# Shaping a minibinder for a MarR family regulator

Our target was a MarR family transcriptional regulator from Lactobacillaceae.

Target sequence, possibly a single domain of the protein: MLIGRLVKQANNAMNQEMNAFAQQYGLTGTQMSIIDFLTHFPGNSCDQHQIENEFGIKRSTTTVLLQRMAKKNLIERYPSPEDRRQKIVTLTAEGQKLSSDVSAYITQYEEKLKADFSEQDISKIKRFLSTMIKEK

Starting minibinder, 86 residues: SEDLSDKEKKKYLDRIFDVAEQYGLVDEVSGFLASVAGEEIKSVEQAAKKVSKKDLKDLAEFLKKVMKENGIEDLKEVEKIIKELQ

Predicted structure:
């Protein structure tokens, strides 16, 4: 099987497993990933373009996703005082309550991926994947 | 067949976005909606006002096609949406 096809199938399998977990909370796997991403910023808050860049999703699509999350009371989305065309995205108290479980799941999933491999092997795998991501 | 209320169309759009979000296909769905609406879509509510029942069926068929092209085998929900939109 081609390496590129394996990468696609591995991504599909990862998404399927994350979505099964997310369903327990009434979330999609993408919504879970955004919750976790926000926890890496001061105040659990970032500009919308940072989400666009992290997830490789167009601005209009990201707007739809974030509005769907806001309707679930997971985030707030409001104009940036520094650039009215940009939106600030902040976890609500409800979104923050979920963040511990989401981050724990992501950590546990990462540990499972590494379990049967040496640190040397993991380093090579990360280097290979990073090369694919940086390909222009 | 009969057209749908904006509220009913919103429910189908939310289900379609849920499937797309499971498999990282949200830009594809958003792009299809923008093509049909003739403008970028900024919310499910706005999309519901711009699309017909037929457009929703075409969107679900498009999503199913893209899922198959990406090797995704779990087609149950998208097929259910298509059947409901007959």
């Amino acid at each position: 099987m081609l390496i590129g096809r394996l990468v696609k199938q591995a991504n599909n399998a990862m998404n399927q497993e994350m979505n099964a977990f997310a369903q327990q909370y009434g979330l999609t796997g993408t919504q879970m990933s955004i919750i976790d991403f926000l926890t890496h910023f001061p105040g659990n808050s970032c500009d919308q373009h940072q989400i666009e860049n992290e997830f490789g999703i167009k601005r209009s699509t990201t707007t739809v996703l974030l509005q769907r999350m806001a309707k679930k009371n997971l985030i707030e989305r409001y104009p940036s005082p520094e650039d009215r065309r940009q939106k600030i995205v902040t976890l609500t108290a409800e979104g923050q309550k979920l963040s511990s479980d989401v981050s724990a799941y992501i950590t546990q999933y990462e540990e499972k991926l590494k379990a049967d491999f040496s640190e040397q092997d993991i380093s090579k795998i990360k280097r290979f994947l990073s090369t694919m991501i940086k390909e222009k | 067949s009969e057209d749908l209320s904006d509220k009913e169309k919103k429910k189908y759009l939310d289900r379609i976005f849920d499937v797309a979000e499971q498999y990282g296909l949200v830009d594809e769905v958003s792009g299809f909606l923008a093509s049909v609406a003739g403008e970028e879509i900024k919310s499910v509510e706005q999309a519901a006002k711009k699309v017909s029942k037929k457009d929703l069926k075409d969107l679900a068929e498009f999503l199913k096609k893209v899922m198959k092209e990406n090797g995704i085998e779990d087609l149950k929900e998208v097929e259910k949406i298509i059947k409901e939109l007959q």

Every structure and every effect on binding described here was computed, and none was measured.

## Helix 2 and the loop beyond it

We began with Y23→Q and D27→K. The binder's Y23 had only grazed target N12, N15, Q16 and N19. Its D27, on helix 2, had nestled against target I57, K58 and T61, hydrogen bonding to T61 and the K58 backbone. There was reason to expect far weaker binding from this pair, so the starting sequence remained our working design. No reliable complex emerged, perhaps because lysine cannot accept hydrogen bonds as aspartate does.

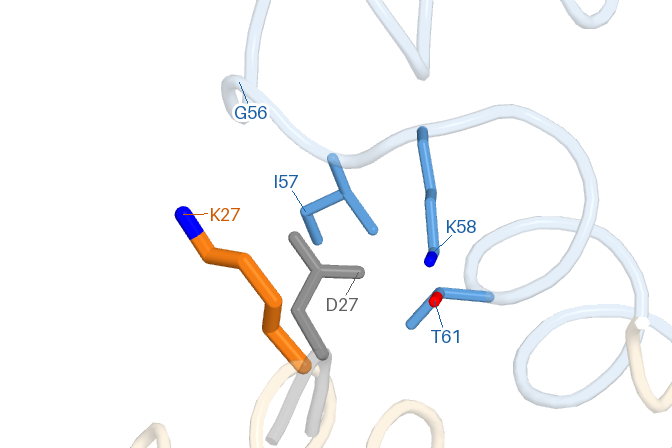
The D27→K swap beside target G56, I57, K58 and T61, with the old side chain gray, the new one orange and target residues blue. These views use one predicted model apiece and draw its polar contacts as dashes; the discussion ignores those that don't recur across predictions.

Next came D18→V and K42→F. On helix 1, D18 had touched target T28 and formed a salt bridge with R68, while the binder's loop residue K42 had brushed target T63, V64 and Q67. The prediction: binding deteriorated against the working design. F42 settled onto target S60 and T63, but V18 scarcely reached the old partners, and binder D14 lost its backbone hydrogen bond to target R68. Loosening the hold on that arginine probably outweighed the new packing.

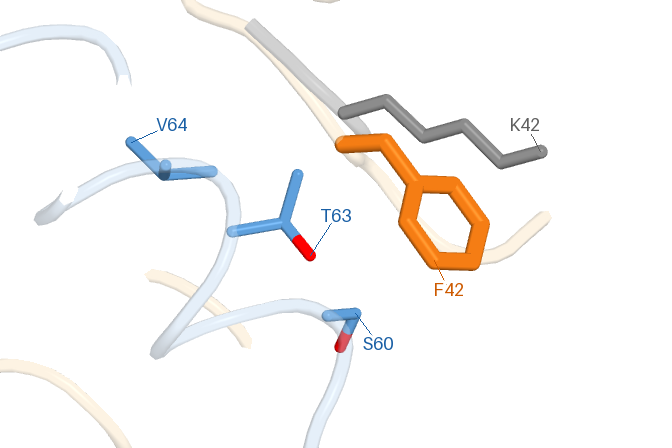
The K42→F swap near target S60, T63 and V64.

Another variant combined V26→K and D27→H, replacing a valine that had rested on target I57 and T61 and the aspartate that had held the target's K58 backbone. Compared with the working design, it was predicted to reduce affinity sharply. The binder could not be placed with confidence. A charge in place of nonpolar packing, the missing carboxylate, or both may have been responsible.

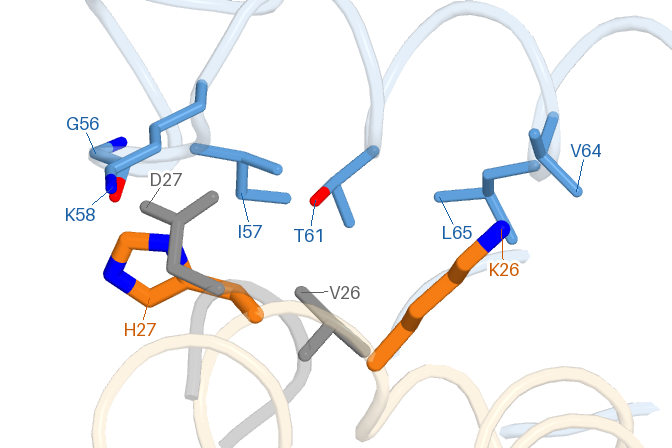
The V26→K and D27→H swaps with target G56, I57, K58, T61, V64 and L65.

Then D27→Q changed that aspartate again, alongside I41→R, where the isoleucine had skimmed target S60 and V64. The model said the interface weakened greatly, and it offered no dependable arrangement. Glutamine can accept hydrogen bonds, so aspartate's charge or shorter reach may have mattered, although the new arginine could also have hurt.

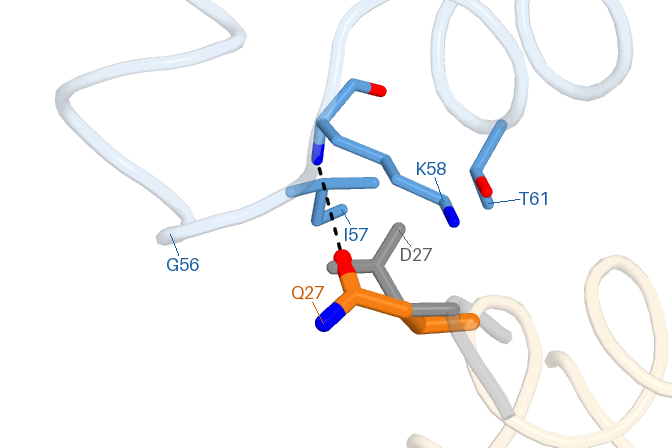
The D27→Q swap beside target G56, I57, K58 and T61.

## Helix 1 and its surroundings

With K10→E and E21→F, we moved to helix 1. K10 had sat near a like charge, target K71. E21 had hydrogen bonded to target T28 and Q31, made a backbone hydrogen bond with T30, leaned on T28 and L65, and paired with the charge of R68. Carrying both swaps, the binder was predicted to be severely impaired relative to the working design. No convincing complex formed, plausibly because a phenyl ring could not sustain that polar network.

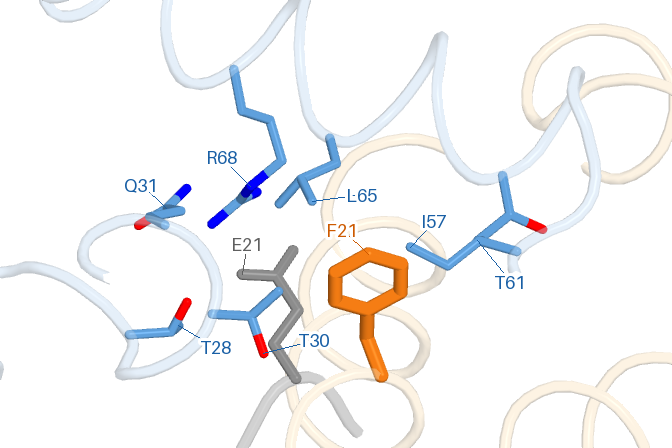
The E21→F swap among target T28, T30, Q31, I57, T61, L65 and R68.

The next pair was F17→L and S30→G. F17 had lain against target V64 and R68, and S30 had touched and hydrogen bonded to target T61. So altered, the binder was expected to bind more readily, and both swaps entered the working design. L17 kept only target R68, and G30 had no lasting partner, but binder Q22 now reached target T28 and binder E40 hydrogen bonded to target S60. Smaller side chains may have let the binder settle differently, though neither swap could be credited alone.

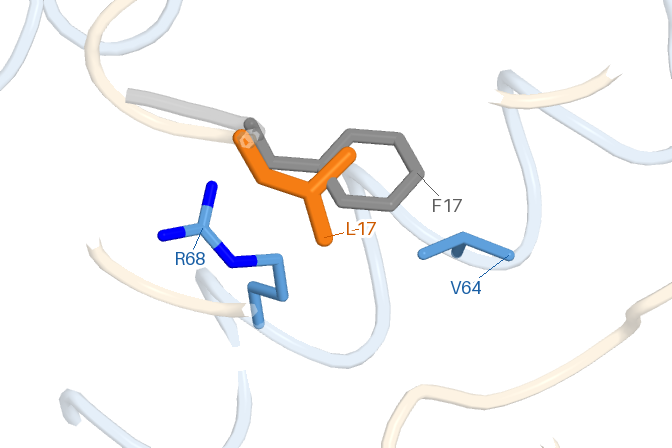
The F17→L swap beside target V64 and R68.

On that background came E45→V and G71→S. E45, on helix 3, had formed a salt bridge with target K71, and the binder's G71, in a loop, had grazed target N12. There was reason to expect much weaker binding than the working design's. V45 made no steady contact, while S71 still only brushed target N12. The lost charge pair was a likely cause, but the loop may also have needed glycine's backbone freedom.

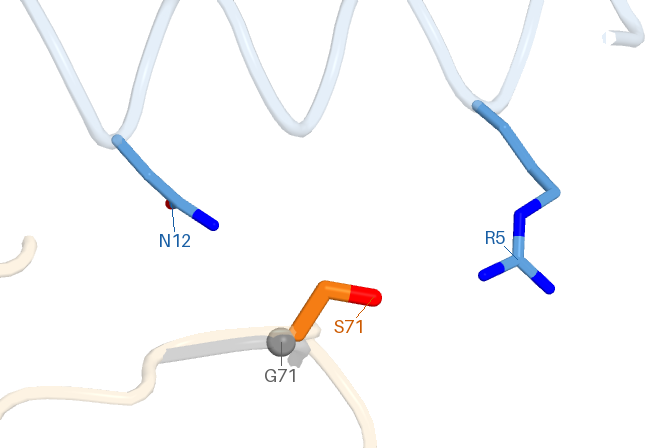
The G71→S swap near target R5 and N12.

We then saw D27→G with K42→D. D27 had still been holding target I57, K58 and T61, and K42 had hovered by target T63, V64 and Q67. The computed result: binding fell far below the working design's. G27 lost hold of the target, and D42 just brushed target T63. Binder G30 gained a backbone hydrogen bond to target T61, but binder D18, V26 and E40 all gave up interactions, suggesting that the aspartate had helped seat the wider interface.

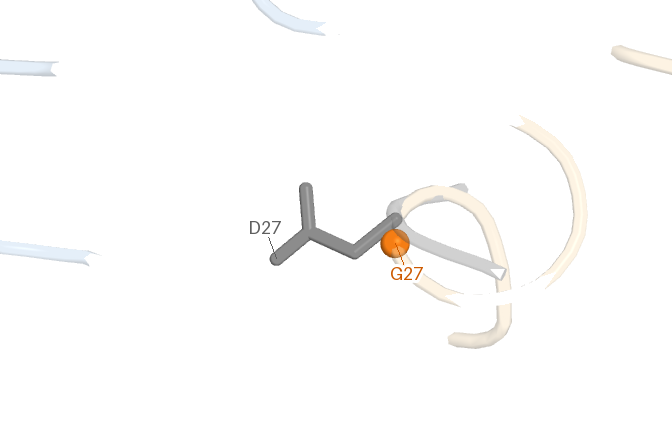
The D27→G swap, with the old binder laid onto the new pose and no target residue near enough to draw.

L17→Y and E69→L replaced a leucine resting on target R68 and a helix 4 glutamate at the edge of target K8. Compared with the working design, the pair was predicted to roughly preserve affinity, and it was not kept. Y17 covered target V64 as well as R68, while L69 found no stable partner. The added ring contact brought no evident net gain in this combination.

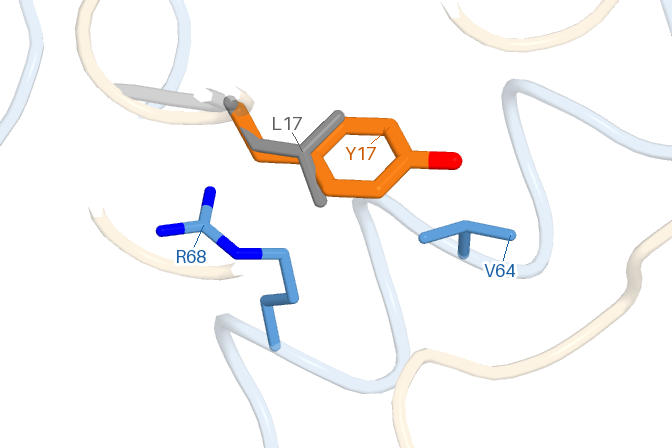
The L17→Y swap beside target V64 and R68.

After that came Q22→K and V44→E. Q22 had touched target N19 and T28, with a backbone hydrogen bond to N19, and V44 had leaned on target R68. The model said this interface was weaker than the working design's. K22 kept the glutamine's contacts, and E44 added salt bridges to target R68 and K71, although binder E40 lost its packing against target S60. The contacts did not readily explain the decline; stripping water from the new charges may have cost more than the bridges returned.

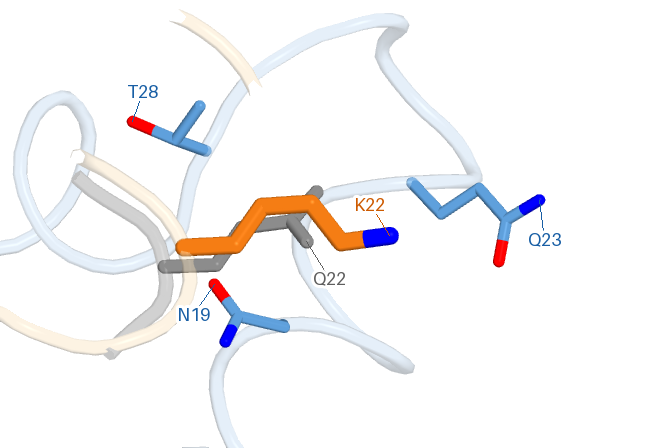
The Q22→K swap near target N19, Q23 and T28.

The following variant made K10→E and L17→F. By then K10 had no steady target partner, and L17 touched only target R68. Carrying these swaps, the binder was improved in predicted binding and became the working design, with G30 retained.

The restored F17 spanned target V64 and R68, while E10 made no lasting contact. Binder D14 gained a salt bridge to target K71, and binder E21 and K42 met target T30 and T63, respectively. Meanwhile, binder Q22 let go of target T28, and binder E40 of target S60. Less positive charge near the target's K71 may have helped, as may the ring, but the two were not separated.

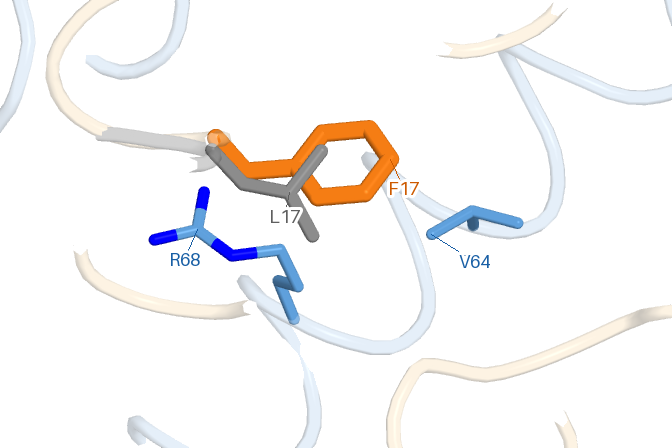
The L17→F swap beside target V64 and R68.

## The central loop and its flanking helices

D27→Y arrived with E39→T. The aspartate had been hydrogen bonded to target T61 and the K58 backbone, and E39 had skimmed target S60. The binder was now expected to bind far less readily than the working design. Neither new residue held the target. Binder E40 picked up target K58 and S60, but binder D14, D18 and K42 each lost an interaction. As with the other replacements at binder position 27, the likely problem was losing a short acid that fitted the target's loop.

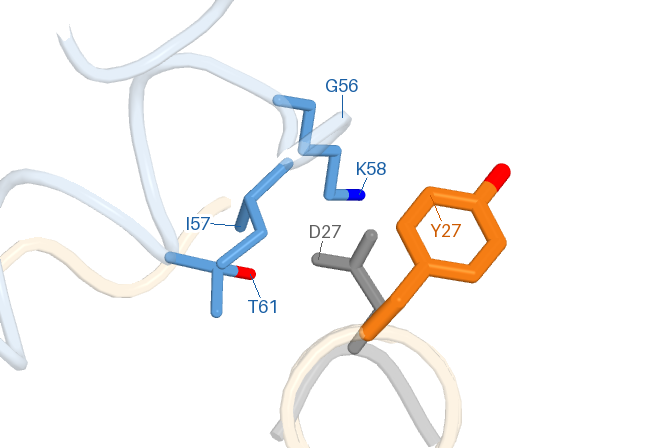
The D27→Y swap with target G56, I57, K58 and T61.

Next were Q22→M and K42→N. Q22 had lain against target N19 and shared a backbone hydrogen bond with it, while K42 had rested on target T63. There was reason to expect stronger binding, and both swaps joined the working design. M22 kept those N19 interactions and also reached target T28. N42 merely brushed target S60, T63, V64 and Q67, and binder E21 lost its packing with target T30. Methionine's flexible, nonpolar chain may have suited its spot, though removing a lysine near a basic surface could also have contributed.

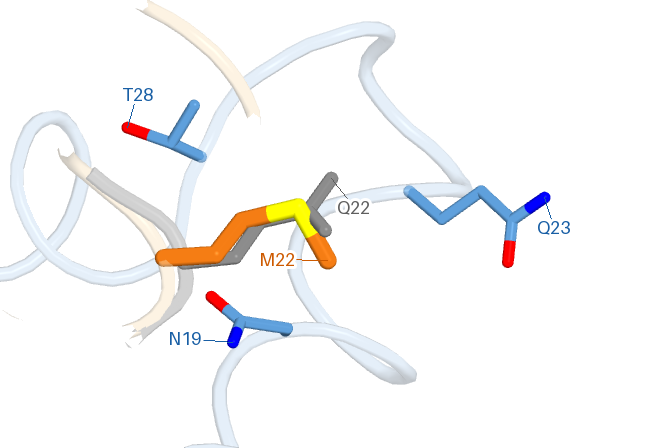
The Q22→M swap near target N19, Q23 and T28.

N42→E and V44→L then changed that lightly engaged asparagine and the valine lying on target R68. The prediction: binding deteriorated against the working design. E42 met target T63, and L44 covered target V64 and R68. Binder E10 took over D14's salt bridge to target K71, and binder E21 regained its packing with target T30. However, binder M22 left target T28, and binder D27 lost its hydrogen bond to target T61. Extra bulk may have nudged the binder away from more valuable contacts.

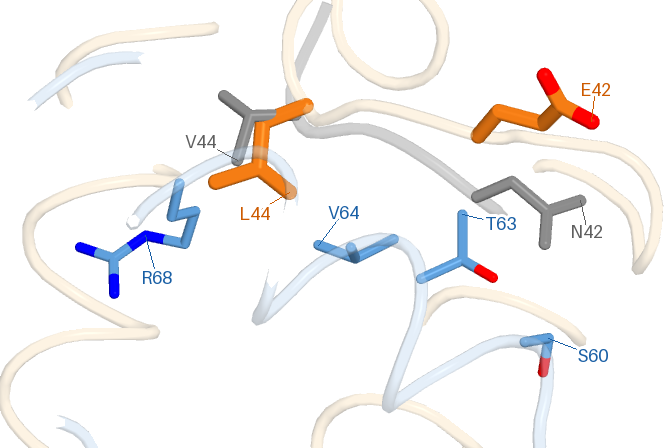
The N42→E and V44→L swaps with target S60, T63, V64 and R68.

## The T28 and R68 patch of the target, and the rim

We returned to helix 1 with E21→M, paired with G71→N. E21 had tied together target T28, T30, Q31, L65 and R68, whereas G71 had only skirted target N12. Compared with the working design, the pair was predicted to reduce affinity drastically. No trustworthy placement was found. Methionine has roughly glutamate's reach but lacks its carboxylate, which seemed the likeliest explanation, although losing the glycine remained a suspect too.

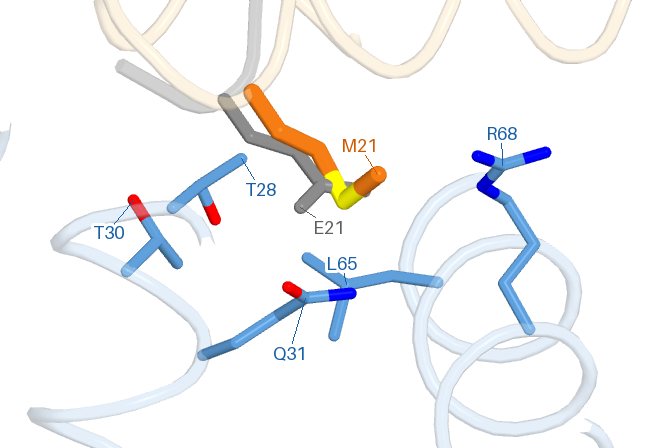
The E21→M swap among target T28, T30, Q31, L65 and R68.

E21→R altered the same network, and its companion N70→V replaced a helix 4 residue that had made a backbone hydrogen bond with target N12. The model said the interface became far weaker than the working design's. It left the binder's position uncertain, so repulsion between the new arginine and target R68 was only an inference.

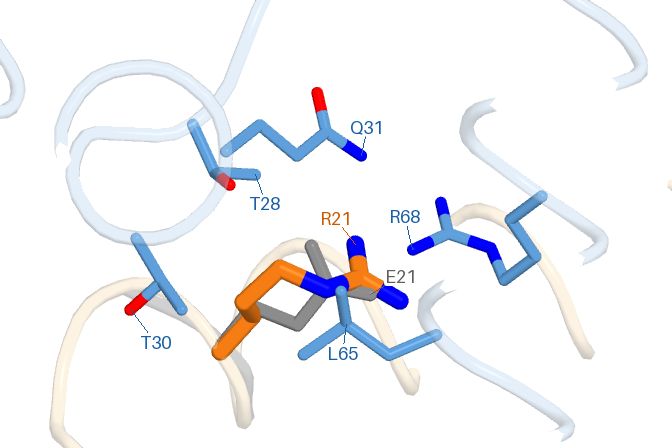
The E21→R swap, with the variant laid onto the earlier design's pose, beside target T28, T30, Q31, L65 and R68.

Then came F17→W and K80→E. F17 had covered target V64 and R68, and K80, on helix 5, had made no steady target contact. Carrying both, the binder was essentially unchanged in predicted binding, so the working design stood. W17 kept the old partners and extended to target T61, against which binder D27 now also packed. The site apparently had room for a larger ring without clearly rewarding it.

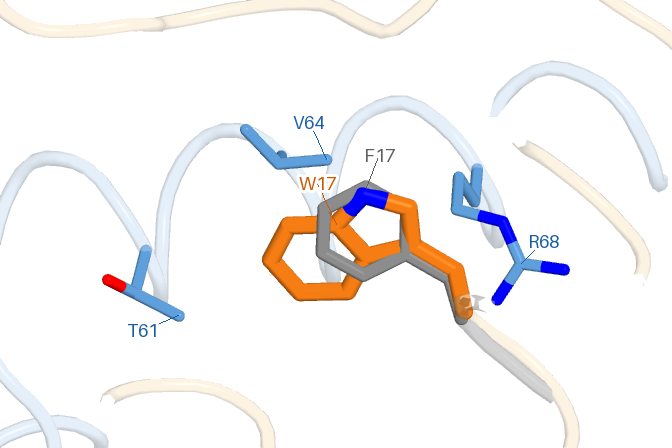
The F17→W swap beside target T61, V64 and R68.

Another variant joined D18→N with N70→E. D18 had touched target T28 and bridged to R68, and N70 had shared its backbone hydrogen bond with target N12. The binder was expected to bind about as before, and neither swap was adopted. N18 hydrogen bonded to target R68, while E70 kept the backbone bond and added a salt bridge to target K8. Binder D14 lost its bridge to target K71. Gains and losses may simply have cancelled.

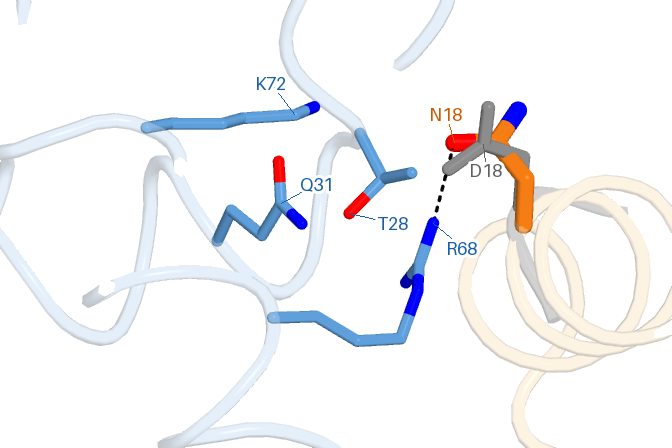
The D18→N swap near target T28, Q31, R68 and K72.

E21→S and N42→L replaced the glutamate linking target T28, Q31 and R68 and the asparagine skimming target S60, T63, V64 and Q67. There was reason to expect far weaker binding than the working design's. S21 kept the hydrogen bonds to target T28 and T30 but lost Q31, L65 and R68. L42 rested on target S60 and made a backbone hydrogen bond with Q67, while binder D14 parted from target K71. Serine probably lacked the reach and charge to replace glutamate.

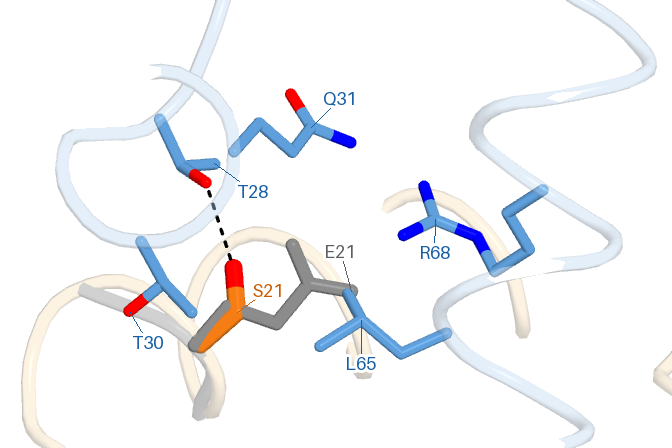
The E21→S swap among target T28, T30, Q31, L65 and R68.

## The interface as a whole

The best design overall carried K10→E, Q22→M, S30→G and K42→N, with F17 restored. It was predicted to bind far better than the start, and its interface was modelled with confidence.

Final sequence: SEDLSDKEKEKYLDRIFDVAEMYGLVDEVGGFLASVAGEEINSVEQAAKKVSKKDLKDLAEFLKKVMKENGIEDLKEVEKIIKELQ

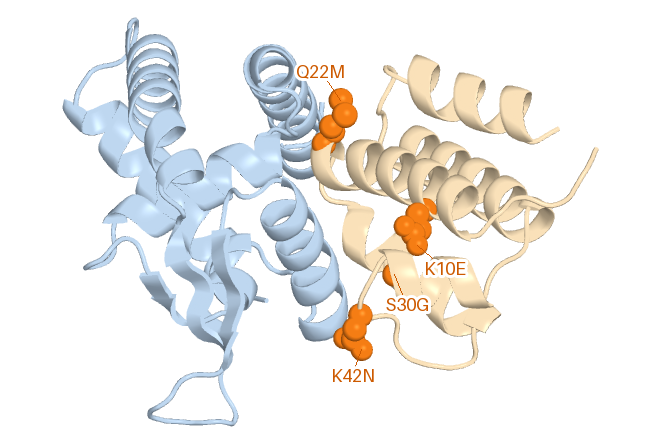
The whole final complex, with the target pale blue, the binder pale orange and side chains that differ from the start as orange spheres.

So what did this target want from a binder? Above all, the predictions favored acidic anchors: a glutamate at 21 to engage target T28, T30, Q31, L65 and R68, and an aspartate at 27 to meet target I57, K58 and T61. Every variant that replaced either fared far worse, although each also carried a second swap. Around them, binder D14, D18 and E45 supplied negative charge to the basic patch at target R68 and K71.

For packing, the predictions favored phenylalanine at binder position 17 over target V64 and R68, with other rings and leucine apparently tolerated. The best design also had methionine at 22 against target N19 and T28, and compact valines at 26 and 44. At the edges, binder Y23, E40 and N70 met target N15, S60 and N12, respectively. Binder E10, M22, G30 and N42 each arrived in a favorable pair, so their individual worth remained open.

The predictions argued against disturbing the anchors, and against the pairs that put valine in place of D18 or E45, lysine at 22 or 26, a larger residue at 44, or a side chain on G71. New contacts alone were a poor guide, since several variants gained them and were still predicted to bind less well.